# Editing an antibody against protocadherin alpha-9

The target is a cadherin domain of human protocadherin alpha-9: QLHYSVPEEAEHGTFVGRIAQDLGLELAELVPRLFQLDSKGRGDLLEVNLQNGILFVNSRIDREELCGRSAECSIHLEVIVDRPLQVFHVDVEVKDINDNPPVF

The starting antibody Fv, numbered sequentially along each chain: VH: EVQLVESGGGLVQPGGSLRLSCAASGFTLSDRHIHWVRQAPGKGLEWVAYIFASTGYTSYADSVKGRFTISADTSKNTAYLQMNSLRAEDTAVYYCARAKRPRMGSFGYWGQGTLVTVSS VL: DIQMTQSPSSLSASVGDRVTITCRASQSNGYRAAWYQQKPGKAPKLLIYSDDTLQSGVPSRFSGSRSGTDFTLTISSLQPEDFATYYCQQPSGSTFTFGQGTKVEIK

Predicted complex (target, then binder):
Amino acid sequence: QLHYSVPEEAEHGTFVGRIAQDLGLELAELVPRLFQLDSKGRGDLLEVNLQNGILFVNSRIDREELCGRSAECSIHLEVIVDRPLQVFHVDVEVKDINDNPPVF
Amino acid sequence: EVQLVESGGGLVQPGGSLRLSCAASGFTLSDRHIHWVRQAPGKGLEWVAYIFASTGYTSYADSVKGRFTISADTSKNTAYLQMNSLRAEDTAVYYCARAKRPRMGSFGYWGQGTLVTVSS
Amino acid sequence: DIQMTQSPSSLSASVGDRVTITCRASQSNGYRAAWYQQKPGKAPKLLIYSDDTLQSGVPSRFSGSRSGTDFTLTISSLQPEDFATYYCQQPSGSTFTFGQGTKVEIK
């Protein structure tokens, strides 16, 4: 299972990962194998560029809206390709950038 | 404001040829799949073909392989369907459509269609 | 390639009825299904994608679900504007397959 992370207020176009390369998929096979990325109801947040195999932020991430006050915030993705059929699971952790200094 | 506008439909005799156009606006054609979907009178939807313009990759339904050619001109933001050796069963409204996501799957955008009638 | 078999092919219903349309894929392929509504003389309109996700602007009375190779569209309380033909659709390999359609008519 593949893991990435992204800051909570990442802007459109922010690099997340080389998802095709990291899954062992050649760029030339993505379109013929009908590469599909499903973000389980959050399809607007993350996107893939089929020309270069890069996963990127498509819409500004609002961690509070997505996960509320939960300590753990991840977006679960499924990648589907055919010929042969393969399903991959990818987690993208959304990191909290509003750190409080430690109390000493 | 994504729009797809088909043109080029008409009456043609069996064995004839016709070229359909799908003019796109509100997005760059080269980073999307463009599909053709047809619907014969009183019948259901039938997927015909797609192109991914940046690589030139194409795929066709078996019913049209060898007779139809999909292409794209990125400088005009337009896709085309060249239809050769037309048959009566090719009579349909032809829609161009774009998948909802850059990847393939669901068709969130459709043109209004152009009618092709193949009749002697 | 996958066949998508819709049932029923037509149905008659009254305003306020709960309507269920089923689409069965001939084999599992892992891809998600979509549902479309089409009214006479109009292009199809996307209702549901990714099996169960409502397209923006679609009323909440529409819902989708999946159980194995069975995909279901439900209209919880049929409205006058819902009389139309409905299609399921799924990608398979390098092609796309629609169900044959389900016509929903006034009883």

Every structure and binding outcome here comes from computation, and none has been measured.

## The light chain near target D38 and I80

The first design combines heavy Y50W, light R32K and light S94D. Heavy Y50 grazes target V31 and L34, and light S94 hydrogen-bonds to target R83. Light R32 forms salt bridges with target D38 and E78, but also sits near the like charge of target K40. According to the prediction, the trio makes the binder worse at holding the target. No reliable pose emerges, so there are no new contacts to explain why, and the starting antibody remains the current lead.

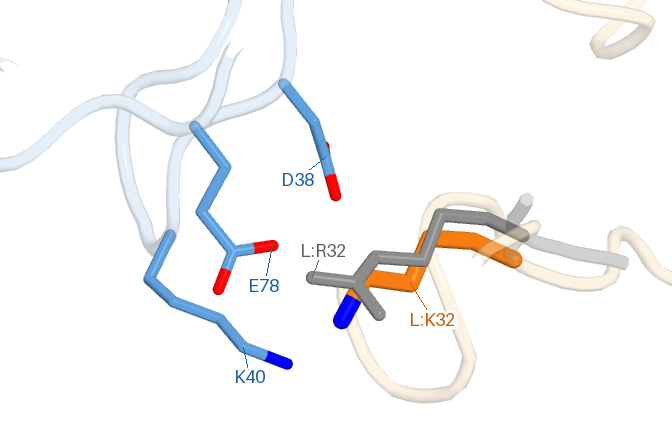
Light R32K near target D38, K40 and E78, with the old side chain in gray, the new one in orange and target residues in blue. The close-ups each come from a single predicted structure, whose polar contacts are dashed; some don't hold up in repeat predictions, and the text doesn't count them.

Next comes light R32K alone, at the same spot between target D38, E78 and K40. From what the model says, it likely enhances binding by a wide margin. The lysine packs against target D38 and keeps the salt bridge to E78, and the close approach to K40 disappears. A more compact positive group may reach the acids with less repulsion. Heavy R101 and R103 also gain contacts, while heavy F52 and S54 leave target Q51. This becomes the current lead.

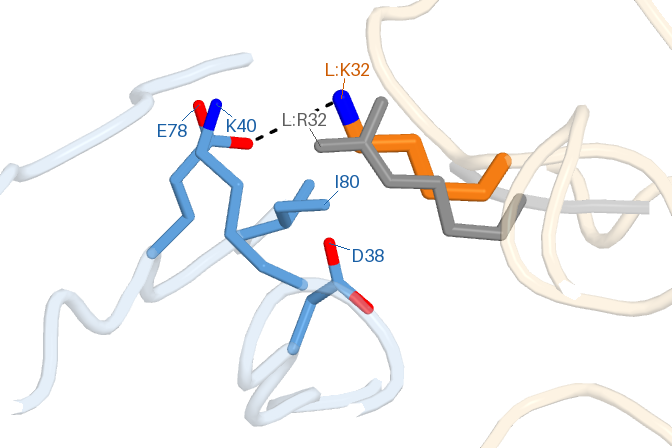
Light R32K with target D38, K40, E78 and I80.

Light G30Y puts a large ring where glycine only brushes target I80 and L85. If we introduce it, what we see is much looser predicted binding. The model cannot place the antibody with confidence. The ring may crowd its neighbors, or the loop may need glycine's flexibility. The edit is dropped.

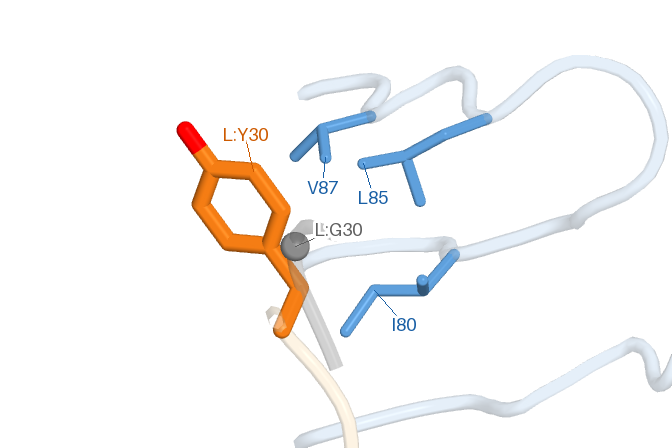
Light G30Y with target I80, L85 and V87.

## Heavy CDR3 and light Y31 around target Q36

Two changes are made to the binder: heavy R103S and light Y31L. Heavy R103 lies against target Q36, L37 and L50, pairs backbones with L37 and hydrogen-bonds to the backbone of V48. Light Y31 rests on target L34, Q36, I80 and D82, and hydrogen-bonds to the backbones of R33, L34 and D82. The predicted outcome for binding is a decline. The serine touches only target F35, and the leucine only I80 and D82. Both sites lose their hydrogen bonds, which a new salt bridge from heavy K100 to target D44 apparently cannot offset. The current lead stands.

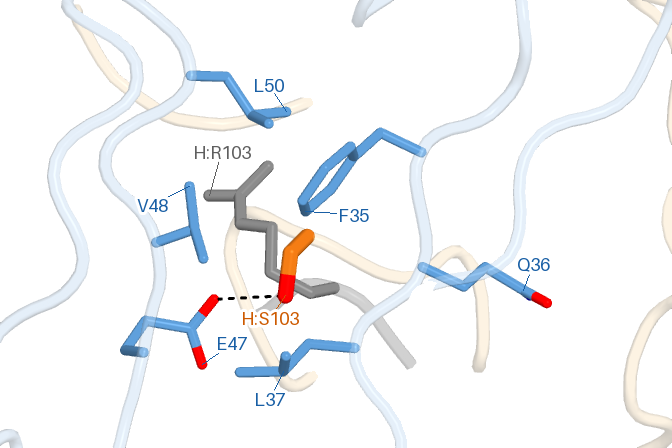
Heavy R103S with target F35, Q36, L37, E47, V48 and L50.

The next design joins heavy G105N, light G30Y and light Y31L. Heavy G105 skims target Q36, light G30 skims I80 and L85, and light Y31 spans L34 to D82. According to the prediction, this set weakens the binder's hold. The asparagine packs on target Q36, the new tyrosine on L85 and V87, and the leucine on L85. So a ring can fit at light 30 in this company, but its greasy contacts may be a poor trade for the hydrogen bonds of light Y31. None of the edits is kept.

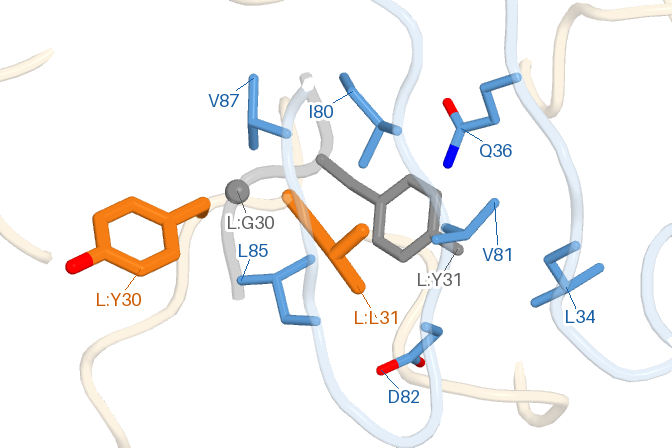
Light Y31L and G30Y with target L34, Q36, I80, D82, L85 and V87.

Now heavy H33Y is paired with heavy R103S. The histidine makes only glancing contact with target V31, L34 and L50, while the arginine lies along target Q36, L37 and L50. From what the model says, the pair likely enhances binding. The tyrosine packs into that hydrophobic patch and hydrogen-bonds to the backbone of target V31. This time the serine keeps the backbone pairing with target L37, rests on F35 and Q36, and hydrogen-bonds to E47. Heavy R101 gains a salt bridge to E47 too, though light S94 lets go of target R83. The smaller side chain may let the loop settle, but the credit cannot be divided. Both edits enter the current lead.

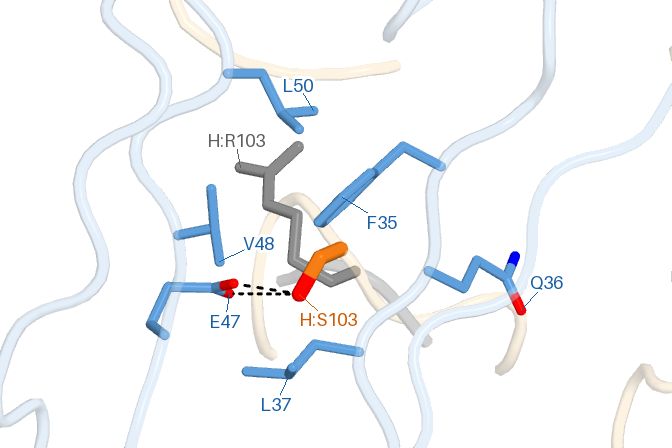
Heavy R103S with target F35, Q36, L37, E47, V48 and L50.

Heavy R101H, heavy S103V and light Y31W come next. Heavy R101 hydrogen-bonds to the backbones of target G43 and L46 and shares E47 with heavy S103, while light Y31 still bonds to the backbones of target R33, L34 and D82. If we introduce all three, the model shows far looser binding. The histidine reaches target G43 and D44 but not E47. The valine packs on target F35, Q36 and L50, and the tryptophan on Q36, I80 and D82, neither with a hydrogen bond. Shedding so many polar links probably explains the drop, and the set is discarded.

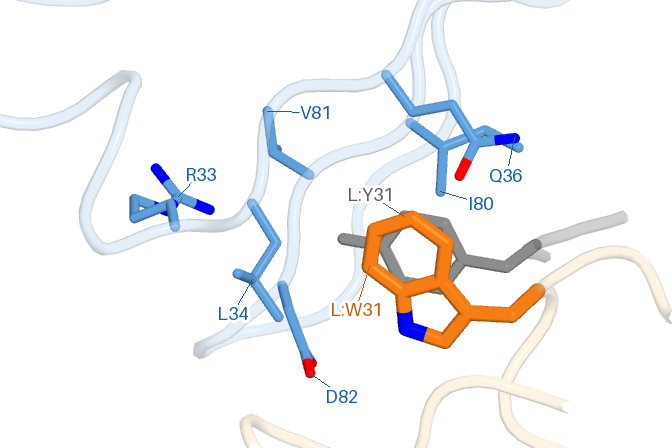
Light Y31W with target R33, L34, Q36, I80 and D82.

A single change is made: heavy S103G, removing the side chain that touches target F35, Q36 and E47. The computed outcome for binding is a decline. Glycine retains only the backbone pairing with target L37, and heavy R101 loses its links to L46 and its salt bridge to E47. Smallness alone is evidently not enough, and the serine hydroxyl may help hold the loop in place. Serine stays.

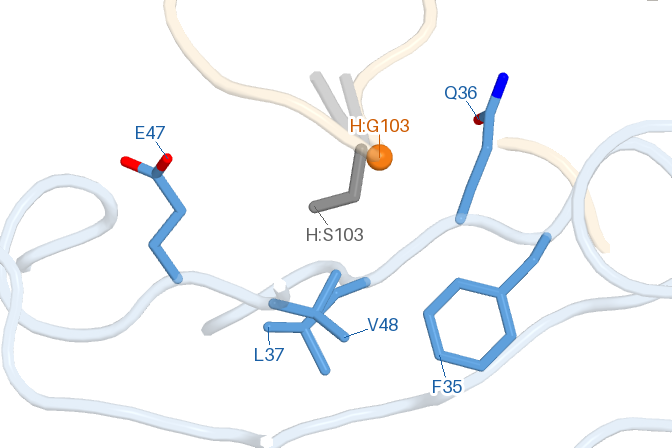
Heavy S103G with target F35, Q36, L37, E47 and V48.

## Polar contacts at target D82, E47 and D38

Light G93P replaces a glycine whose backbone hydrogen-bonds to target D82. According to the prediction, it leaves the binder worse at holding the target. Proline packs on target L34 and D82, but the hydrogen bond is gone, plausibly because proline has no backbone NH to donate. Light Y31 also loses touch with target R33 and L34. The glycine is retained.

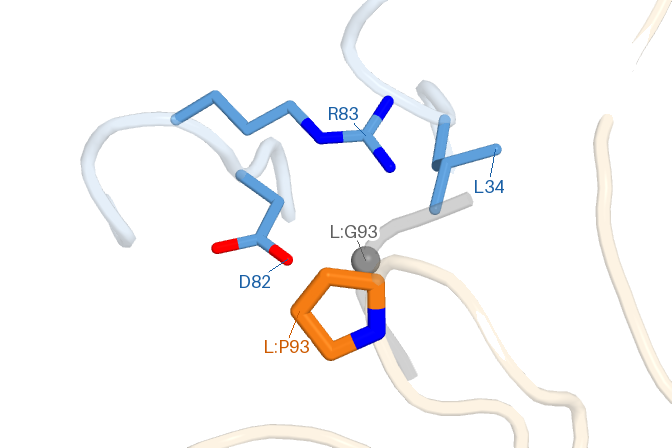
Light G93P with target L34, D82 and R83.

The following design carries heavy Y50E and heavy R101T. The tyrosine sits at the edge of target V31 and L34, and the arginine ties together target G43, L46 and E47. From what the model says, these edits likely diminish binding. The glutamate finds no stable partner, and the threonine merely packs on target E47. An acid beside a hydrophobic patch and a lost salt bridge are both plausible costs. The current lead is unchanged.

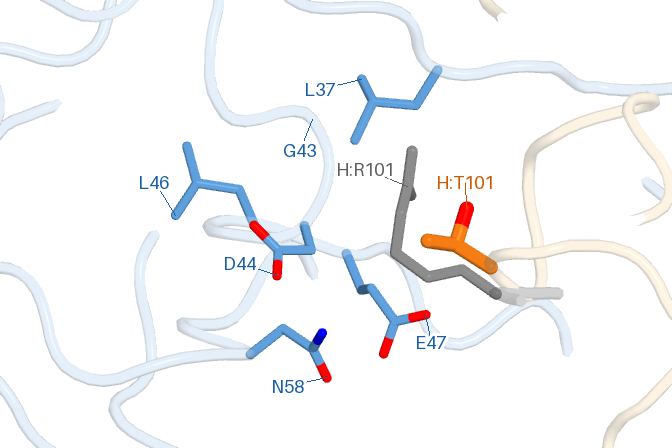
Heavy R101T with target G43, D44, L46 and E47.

Light Y31Q, K32L and G93N alter the residues that respectively cover target L34, Q36, I80 and D82, form a salt bridge with E78, and hydrogen-bond to D82. With all three in place, we see looser predicted binding. The glutamine and asparagine hardly reach the target, and the leucine lies on target D38 and I80 with no charge to offer. The light chain seems to give up too many anchors at once, and nothing carries forward.

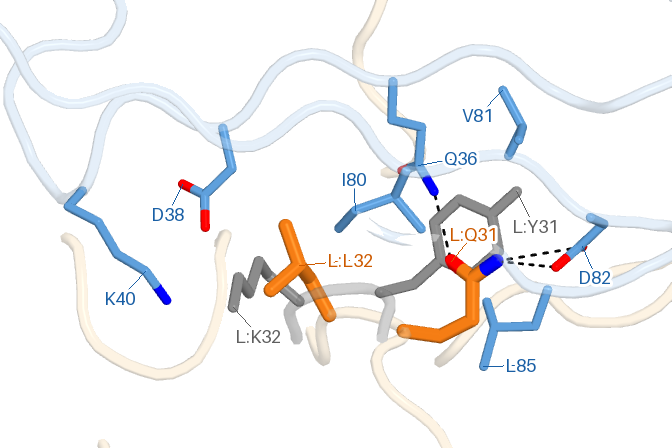
Light Y31Q and K32L with target Q36, D38, I80, D82 and L85.

Two more changes are made: light N29A and light S50Y. The asparagine brushes target L85, and the serine hydrogen-bonds to target D38. The modelled outcome for binding is a decline. Alanine brushes L85 much as before, while the tyrosine spreads over target D38, S39, K40 and E78 and hydrogen-bonds to E78. Light Y31 shifts from target R33 and L34 toward L85. The ring may be nudging the light chain aside, though the contacts give no clear explanation. Neither edit is adopted.

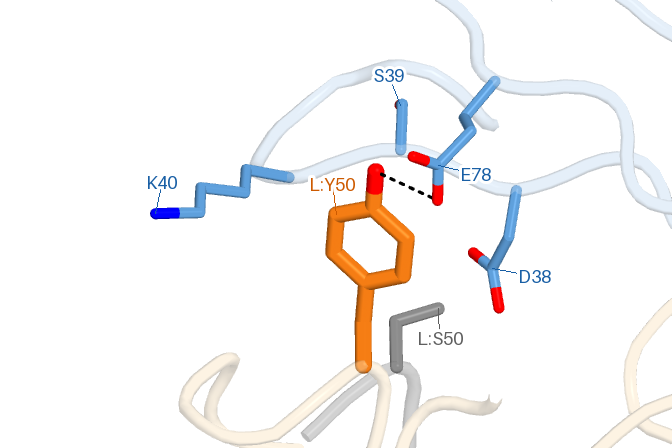
Light S50Y with target D38, S39, K40 and E78.

## The target V31 patch and the surrounding loops

Heavy Y33F removes just the hydroxyl from a residue that packs on target V31, L34 and L50 and hydrogen-bonds to the V31 backbone. According to the prediction, the binder's hold weakens. Phenylalanine still meets target V31 and L50 but loses both the hydrogen bond and L34. This suggests that the hydroxyl helps seat the ring, and the current lead keeps its tyrosine.

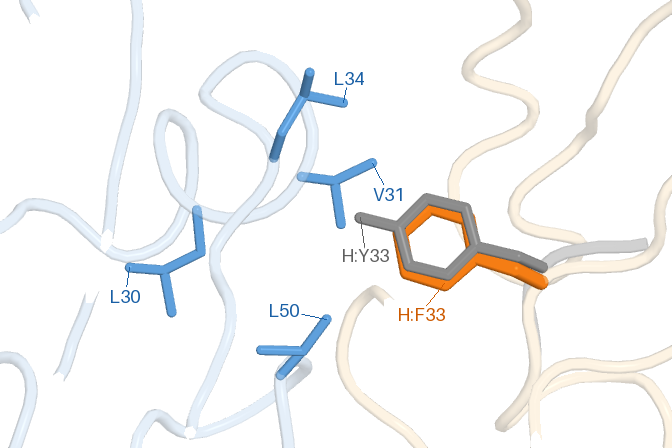
Heavy Y33F with target L30, V31, L34 and L50.

Light K32H swaps out the lysine that rests on target D38 and forms a salt bridge with E78. From what the model says, this likely diminishes binding. Histidine offers target E78 only a hydrogen bond, and light Y31 again leaves target R33 and L34. Being shorter and mostly neutral, histidine is probably a weaker partner for these acids. Lysine stays.

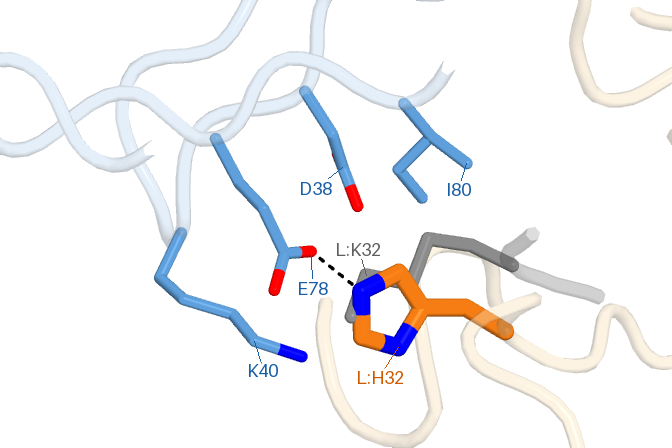
Light K32H with target D38, K40, E78 and I80.

Another design combines heavy Y33F, S103L and G105A. The tyrosine bonds to the backbone of target V31, the serine bonds to target E47 and pairs with L37, and the glycine grazes Q36. If we introduce these edits, predicted binding loosens. Leucine keeps the pairing and packs on target F35, L37, V48 and L50, and alanine gains a backbone hydrogen bond to Q36. But phenylalanine touches only target V31, the serine's bond to E47 is gone, and heavy R101 loses contacts. The added packing apparently does not repay two lost hydroxyls, and the set is left behind.

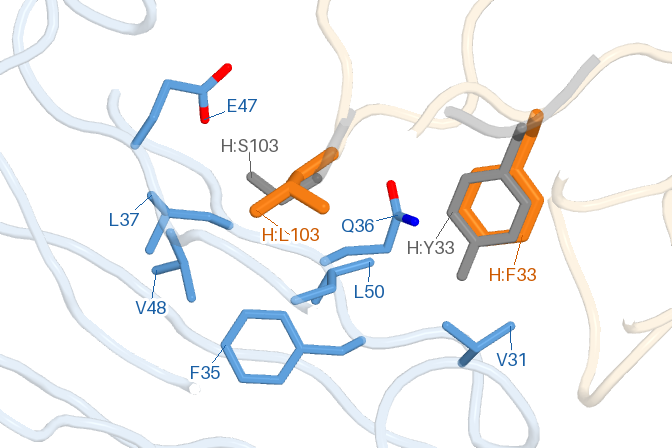
Heavy S103L and Y33F with target V31, F35, L37, E47, V48 and L50.

Three changes are made together: heavy T55V, heavy G105T and light S94G. The old residues only skim target V31, Q36 and R83, respectively. The predicted outcome for binding is an improvement. Valine packs on target V31, threonine packs on and hydrogen-bonds to Q36, and the glycine backbone hydrogen-bonds to D82, while heavy S103 slips off F35. Each marginal contact becomes a definite one, which may explain the gain, though no edit is tested alone. All three join the current lead.

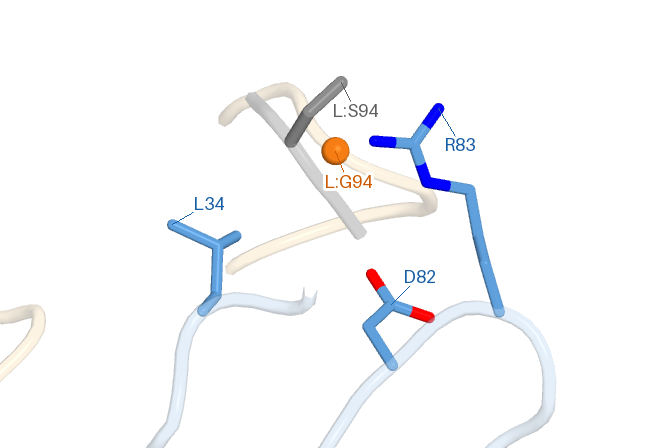
Light S94G with target L34, D82 and R83.

## What the target wants

That design is the best overall, with a confidently modelled interface and far better predicted binding than the start. It carries heavy H33Y, T55V, R103S and G105T, plus light R32K and S94G.

Its sequence is: VH: EVQLVESGGGLVQPGGSLRLSCAASGFTLSDRYIHWVRQAPGKGLEWVAYIFASVGYTSYADSVKGRFTISADTSKNTAYLQMNSLRAEDTAVYYCARAKRPSMTSFGYWGQGTLVTVSS VL: DIQMTQSPSSLSASVGDRVTITCRASQSNGYKAAWYQQKPGKAPKLLIYSDDTLQSGVPSRFSGSRSGTDFTLTISSLQPEDFATYYCQQPSGGTFTFGQGTKVEIK

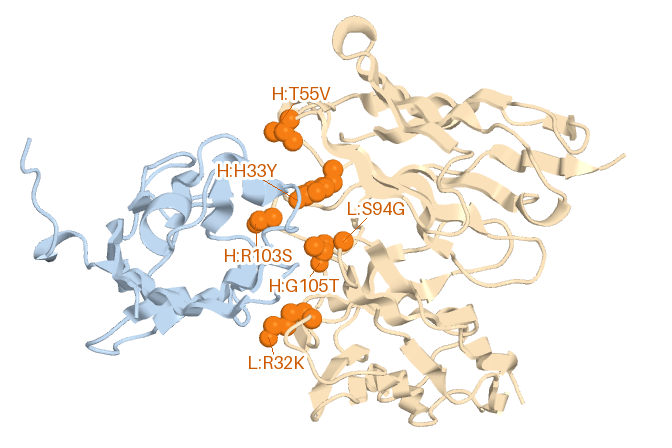
The final complex, with the target in pale blue, the binder in pale orange and side chains that differ from the start as orange spheres.

The predictions favor covering target V31, L34 and L50 with aromatic and hydrophobic side chains. Heavy Y33, Y50, F52, V55 and Y57 and light F96 do this, and heavy 33 prefers a ring with a hydroxyl. Along target Q36, L37 and E47, the favored arrangement is a long positive side chain at heavy 101 and small hydroxyl-bearing ones at heavy 103 and 105, although only the serine is tested by a single edit.

On the light chain, the model prefers lysine at 32 for target D38 and E78, beside a small hydrogen-bonding serine at 50. Glycines at light 93 and 94 offer their backbones to target D82. Every design that replaces light Y31 fares worse, always alongside other edits. That tyrosine ends up simply packing on target I80, D82 and L85, so its earlier hydrogen bonds appear dispensable.

The predictions argue against tyrosine at light 30, proline at light 93, and giving up the charge at light 32 or heavy 101. More broadly, they disfavor trading a well-placed hydrogen bond or salt bridge for extra bulk.